The target was the ribosome hibernation promoting factor of Candidatus Coatesbacteria, a member of a protein family that holds bacterial ribosomes in an inactive state.

Target sequence: MKISVVGRNYEVSDAVHRYLEERLGRIRRHFDRVMEAGVVLAVEKYRHRAEITINTGGVGMRGEGETGDMYTSIDLAVDKIDRQVRRYKDKLNRRKYQQAPAPQPEEALPAVTHELLEPDAGELDESQRHVIKTERHMVKPMSLDEAVMQMDLLNADFYVFTNASTDRLNVIYRRADGNVGWLAPE

Starting minibinder, 92 residues: MTLEEIVEKLADFLIEKGYSPQIFRTDDGTKIYIFTSDKRTVVFFLTPDKLNIAILDDKGIVDVYRIRNPDGKSSSNPVDDDDLEFLLKAIQ

Structure prediction before any mutation:
Amino acid sequence: MKISVVGRNYEVSDAVHRYLEERLGRIRRHFDRVMEAGVVLAVEKYRHRAEITINTGGVGMRGEGETGDMYTSIDLAVDKIDRQVRRYKDKLNRRKYQQAPAPQPEEALPAVTHELLEPDAGELDESQRHVIKTERHMVKPMSLDEAVMQMDLLNADFYVFTNASTDRLNVIYRRADGNVGWLAPE
Amino acid sequence: MTLEEIVEKLADFLIEKGYSPQIFRTDDGTKIYIFTSDKRTVVFFLTPDKLNIAILDDKGIVDVYRIRNPDGKSSSNPVDDDDLEFLLKAIQ
């Protein structure tokens, strides 16, 4: 597994890097489709934030944690990813069980390529900036059901995609009641 | 400046550039702004405690930016002029 780590107001030590490799390696033992991970470790005053995004050959998953201790924050982020992996595996199993041979997971899932978010450390003091680029990915047109799955796996508040049926932009979001809101503008 | 104020400035910029705006308000108080052009779509997802900005280009690449409001209050000022300039550069 390729692991890329970026620190913001935080020096990423070899020990932290090894810890991430060990913890993310445990996830790979249960889900061997994990190809790479992008990690952002940030400190703001006493808050230590860890954000981890993994790429599983077309499906992105994100977990985060924010505590007073970076190792604890990493643990929380990894635990969230581990839960997302298990939920995704459960969804695949239900599809196979409920019908005739389901399409292969890659064929049924949107393609998501995640890039490591790199600060412009050589140009500006990025540590002072309140605006953070958190994600870059490429998507194929997808169904509403595929988009909802991707939003859940990314632990995102909303998701922008091209609807495969209409070729139009759609936006989905998680409502406070747990249901999915859907905007199909135009 | 507040999260809402930065959205207003970015929206003015996008409208000036010819983007077509659509604004939605959810029943939990979230505001969703969708700005569409021939090349790009820019989405603002605004709550009192955060702003997420998604930029979808014509190649299917999505960039997502996040601003947190540490106080969780819509009246607080989590954004400065440098943040605005950075975001204006990002949405060009």

The site consisted mainly of β-strands. Target residues 131 to 139 offered a backbone edge that paired with the binder's fifth strand. Beside it, target Phe158, Tyr173 and Leu183 formed a largely hydrophobic face, bordered by Asp157 and Arg175, that met the binder's sheet. The binder's second helix lay against target His130 and Val131.

All structures, and all effects on binding, were computed rather than measured. Each variant was made from, and compared with, the current lead, initially the starting design.

## Variant 1

The combination of A54I, Y65A, R68K and P78E was predicted to bind worse and was discarded. In the current lead, binder Ala54 rested on target Phe158, binder Tyr65 lay against target Lys133, and binder Pro78 hydrogen-bonded through its backbone to target His130. Crowding at position 54 or loss of the tyrosine ring may have contributed, but the variant could not be placed reliably on the target.

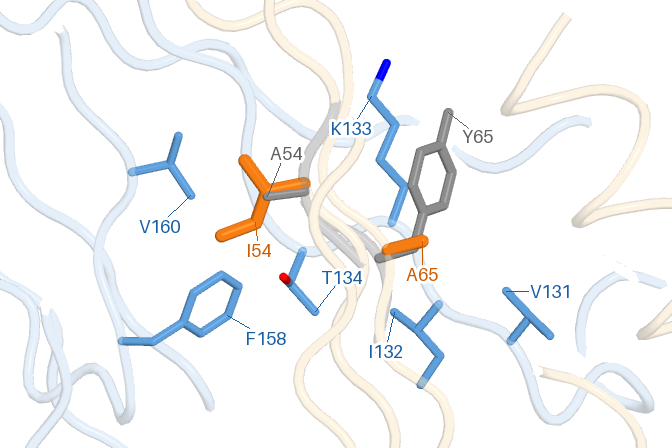
Y65A and A54I are overlaid on the earlier pose, with old side chains in gray, new ones in orange and target residues, including Lys133 and Phe158, in blue. Here and below, any dashes link polar atoms that lie close in one sampled model; a bond that most other predictions lack is treated as absent in the text.

## Variant 2

With D27N and G60A, predicted binding was essentially unchanged, and the current lead was retained. Neutralizing binder Asp27 removed its salt bridge to target Arg175, while binder Ala60 preserved glycine's backbone hydrogen bond to target Val139. The salt bridge therefore appeared dispensable, unless the alanine offset its loss.

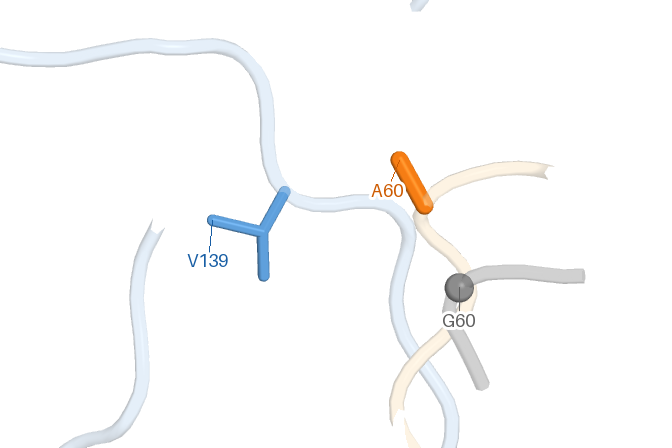
G60A is shown beside target Val139.

## Variant 3

Q22L and K50P were expected to leave affinity about the same and were not adopted. Binder Leu22 contacted target Pro185, as glutamine had. Proline at binder position 50 abolished a salt bridge to target Asp157, possibly balanced by new contacts from binder Pro70, Asn77 and Val79 to target His130.

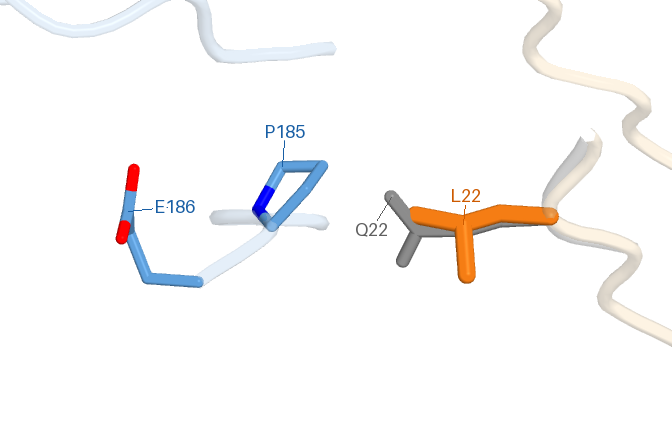
Q22L is shown with target Pro185 and Glu186.

## Variant 4

Y65F with D83Y was predicted to destabilize the complex and was set aside. Binder Asp83, in the second helix, had hydrogen-bonded to target His130, including its backbone, an arrangement that a bulky tyrosine would struggle to reproduce. This seemed a likelier cause than removing the hydroxyl of binder Tyr65, although the substitutions were not separated and no dependable model emerged.

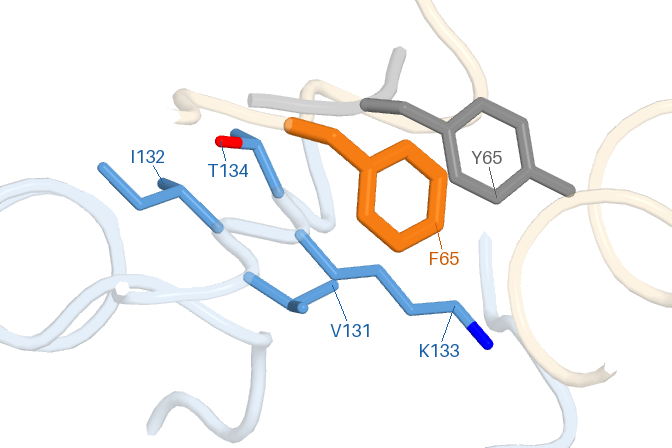
Y65F is shown along target residues Val131 to Thr134.

## Variant 5

D63A and R66K reduced predicted binding, so neither was kept. Binder Asp63, on the pairing strand, had formed salt bridges with target Lys133 and Arg136, which alanine cannot do. Lysine conserved the charge at binder position 66, making the missing carboxylate the more plausible explanation, though the variant's placement was uncertain.

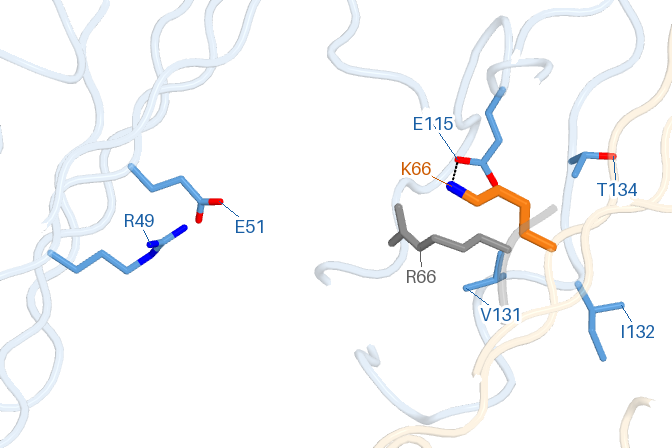
R66K is shown with target residues including Arg49, Ile132 and Thr134.

## Variant 6

The variant carrying I34T, N52P, R66F and D83A was expected to be a weaker binder and was dropped. Binder Asn52 had contacted target Phe158 from the fourth strand, where proline, lacking an amide hydrogen, could disturb the sheet. Threonine also offered less hydrophobic surface to target Leu169 and Pro185, and alanine lacked the carboxylate that had engaged target His130. Without a reliable structure, these explanations remained tentative.

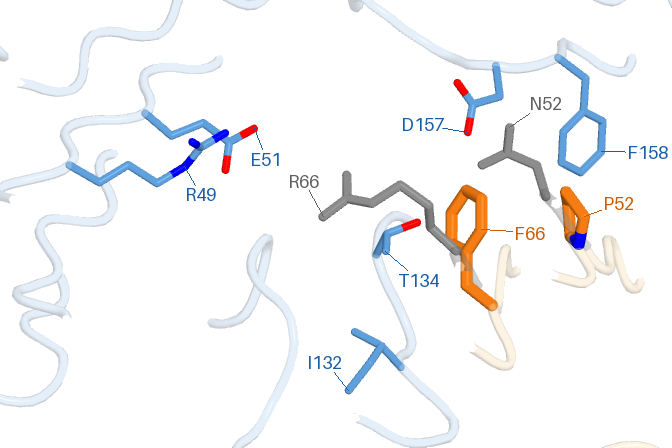
R66F and N52P are shown near target Ile132, Thr134, Asp157 and Phe158.

## Variant 7

D28Q with R66T was predicted to bind far worse and was rejected. Binder Asp28 had only grazed target Arg175 and Ala176, whereas binder Arg66 had paired with the backbone of target Ile132 and leaned on Thr134. No trustworthy binding mode was found, and because threonine generally suits strands, the earlier contacts did not explain so large a decline.

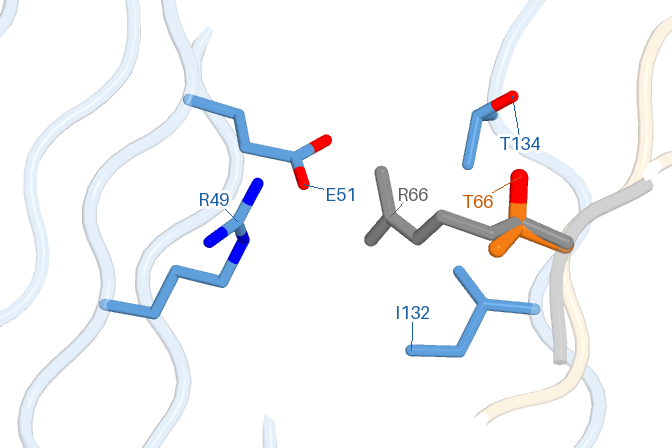
R66T is overlaid on the earlier pose near target Arg49, Ile132 and Thr134.

## Variant 8

D49R and G60A improved predicted binding, and this variant became the current lead. Binder Ala60 kept the backbone hydrogen bond to target Val139 and now also packed against it, as an added methyl group would allow. Binder loop position 49 made no persistent target contact before or after. Since G60A had brought no net gain alongside D27N, the improvement could not be assigned to alanine alone.

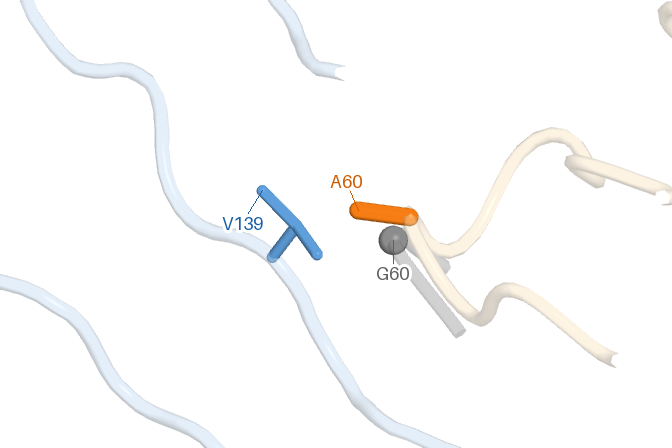
G60A is shown next to target Val139.

## Variant 9

Together, I34A, K50R, D63I and R68L were expected to reduce affinity greatly and were not carried forward. Isoleucine at binder position 63 could not form the salt bridges to target Lys133 and Arg136, and alanine shortened the side chain that had reached target Pro185. A second decline on replacing binder Asp63 supported a role for its charge, although three other residues changed and the complex was not modelled with confidence.

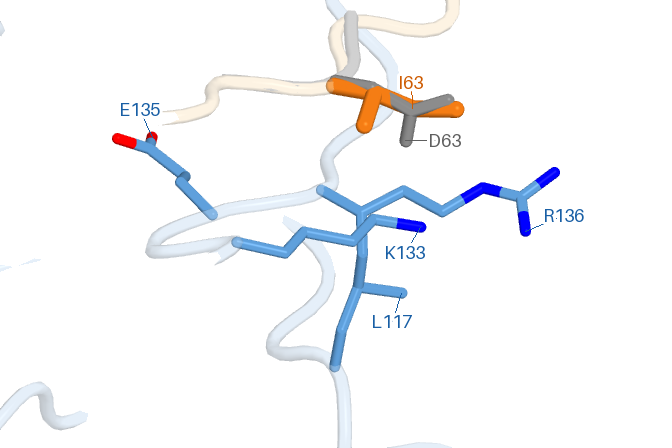
D63I is overlaid on the earlier pose beside target Lys133, Glu135 and Arg136.

## Variant 10

F24Y, T26M, F45N and V64T were predicted to stabilize the complex, and all four entered the current lead. On the binder's first strand, Tyr24 reached target Pro185 as well as Leu183, and the longer, flexible Met26 spanned target Tyr173 and Leu183. Binder Asn45 retained only the contact with target Phe158, while binder Asp28 gained a hydrogen bond to target Tyr173. Binder Thr64 preserved the backbone pairing with target Thr134 and Glu135. Fuller coverage around target Leu183 may have outweighed the packing lost elsewhere, but no substitution was tested alone.

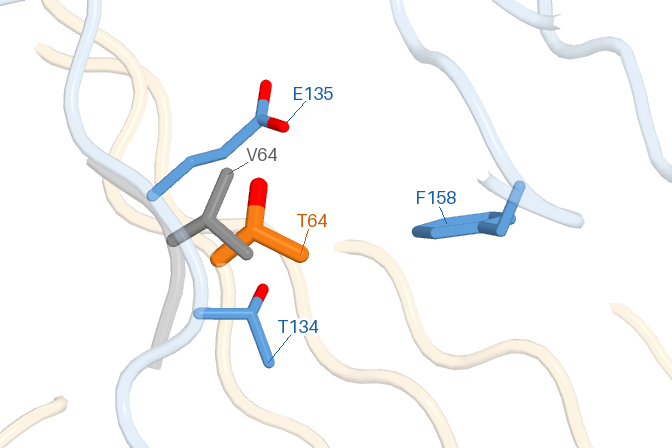
V64T is shown with target Thr134, Glu135 and Phe158.

## Variant 11

After R66Q and V79I, predicted binding was about the same, and the current lead stood. Binder Gln66 maintained the backbone bond to target Ile132, removed a positive charge near target Arg49 and Arg62, and hydrogen-bonded to target Asp157. Binder Ile79 settled against target His130, but binder Arg68 lost its hold on that residue, so gains and losses may have cancelled.

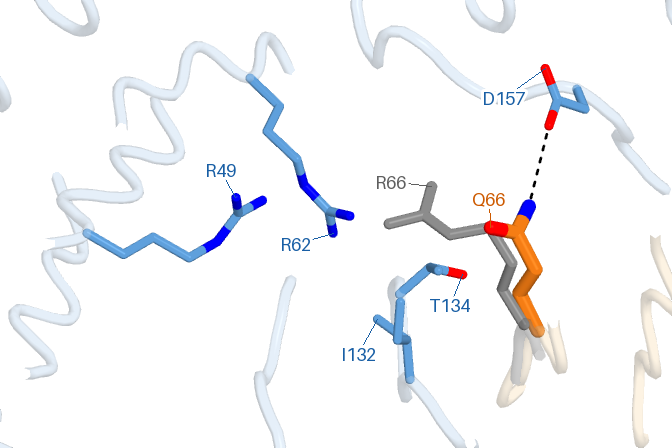
R66Q is shown among target Arg49, Arg62, Ile132, Thr134 and Asp157.

## Variant 12

I67V and R68P gave what was expected to be a weaker binder, which was not retained. Binder Val67 still contacted target Val131. Proline, however, removed the salt bridge from binder Arg68 to target Glu44, its packing against target His130 and Ile132, and its backbone hydrogen bond with His130. These losses suggested that the proline was the more damaging substitution.

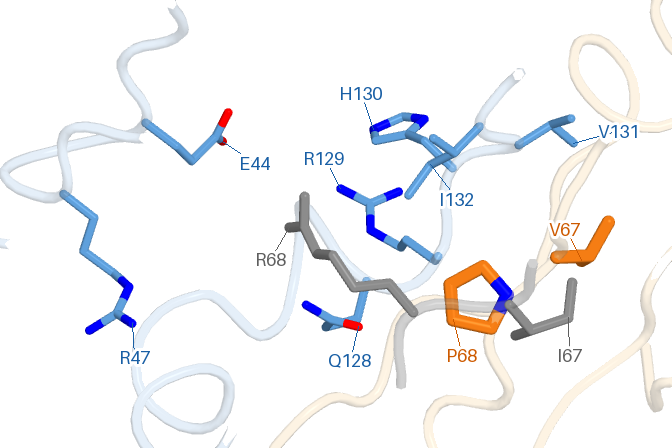
R68P and I67V are shown near target Glu44, His130, Val131 and Ile132.

## Variant 13

T47M with I67N was expected to enhance affinity, and the variant became the current lead. Binder Thr47 had made no lasting target contact, whereas methionine extended from the third strand to target Tyr173 and Arg175. Binder Asn67 largely gave up isoleucine's packing on target Val131, while binder Asp83 gained a hydrogen bond to that residue's backbone. Methionine's reach offered a plausible, though unisolated, source of the gain.

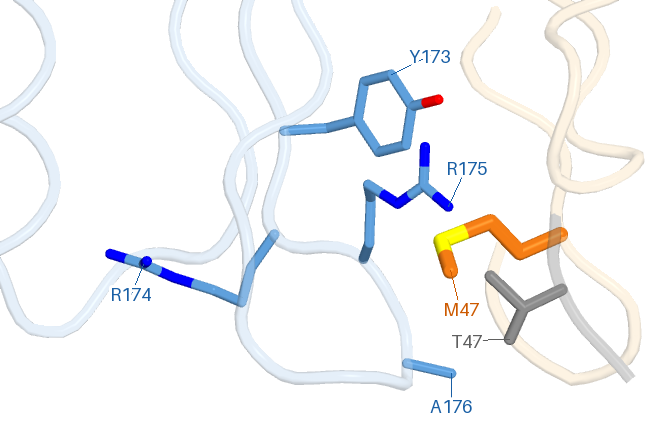
T47M is shown beside target residues Tyr173 to Ala176.

## Variant 14

N45Y, K50N, A60G and N67V sharply reduced predicted binding and were discarded. Binder Asn50 lost the salt bridge to target Asp157, and binder Gly60 lost the backbone bond to target Val139. Yet that bridge had been expendable in variant 3, and glycine had made that bond in the starting design. Binder Tyr45 added contact with target Asp157, but its bulk may have shifted the sheet, since binder Tyr24, Met26 and Asp28 each lost an interaction gained in variant 10.

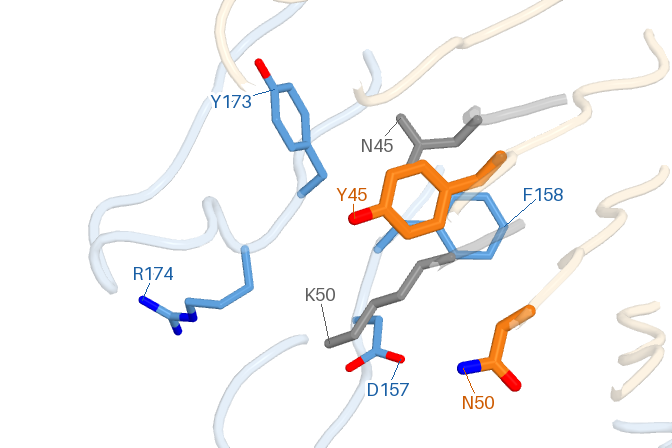
N45Y and K50N are shown with target Asp157, Phe158 and Tyr173.

## Variant 15

I34K, R66D, D83E and F86L were predicted to destabilize the complex severely, leaving the current lead in place. Binder Asp83 and Phe86 had seated the second helix against target residues 129 to 131, and a longer acid and a smaller hydrophobic group might have spoiled that fit. The charge changes in the binder's strands could also have mattered, as no credible complex was available to distinguish these effects.

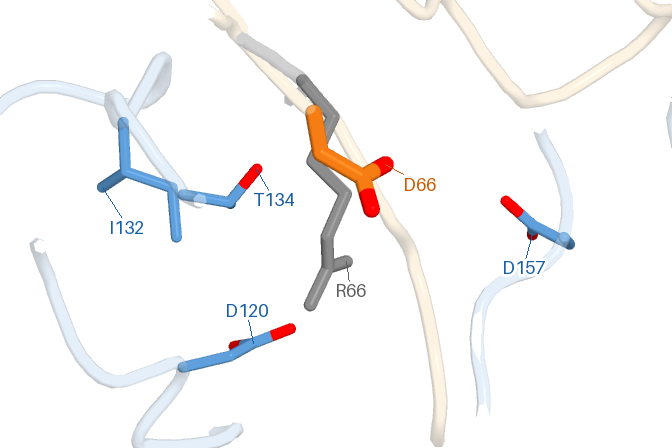
R66D is overlaid on the earlier pose near target Asp120, Ile132, Thr134 and Asp157.

## The resulting design

The best design overall was variant 13, carrying F24Y, T26M, F45N, T47M, D49R, G60A, V64T and I67N. It was predicted to bind far better than the starting design, and its interface was modelled with confidence.

Final sequence: MTLEEIVEKLADFLIEKGYSPQIYRMDDGTKIYIFTSDKRTVVFNLMPRKLNIAILDDKAIVDTYRNRNPDGKSSSNPVDDDDLEFLLKAIQ

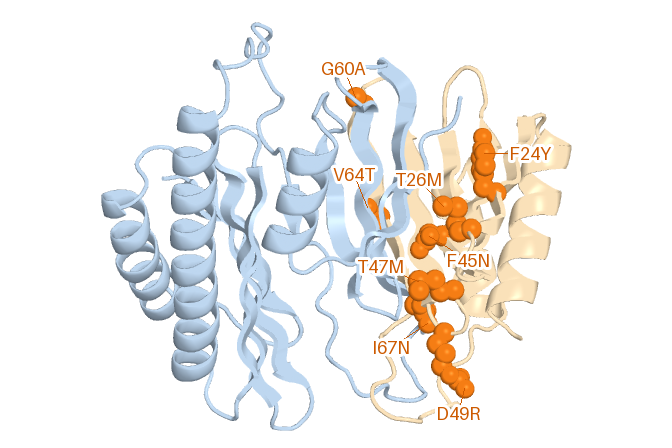
The final complex is shown with the target in pale blue, the binder in pale orange and side chains that differ from the start as orange spheres.

The predictions favored a binder whose residues 60 to 68 paired, backbone to backbone, with target residues 130 to 139. Along this stretch they favored a small alanine at 60, an aspartate at 63 facing target Lys133 and Arg136, and arginine rather than proline at 68. Position 66 accepted arginine or glutamine.

Over target Phe158, Tyr173 and Leu183, the preferred binder sheet combined an aromatic Tyr24 and flexible methionines at 26 and 47 with compact residues at 45, 52 and 54. On the binder's helix, the hydrogen-bonding Asp83 and aromatic Phe86 suited the region around target His130 and Val131. Because every variant combined substitutions, these preferences remained inferences. Within that limit, the predictions argued against replacing binder Asp63 or Asp83, placing proline at 52 or 68, or adding bulk opposite target Phe158.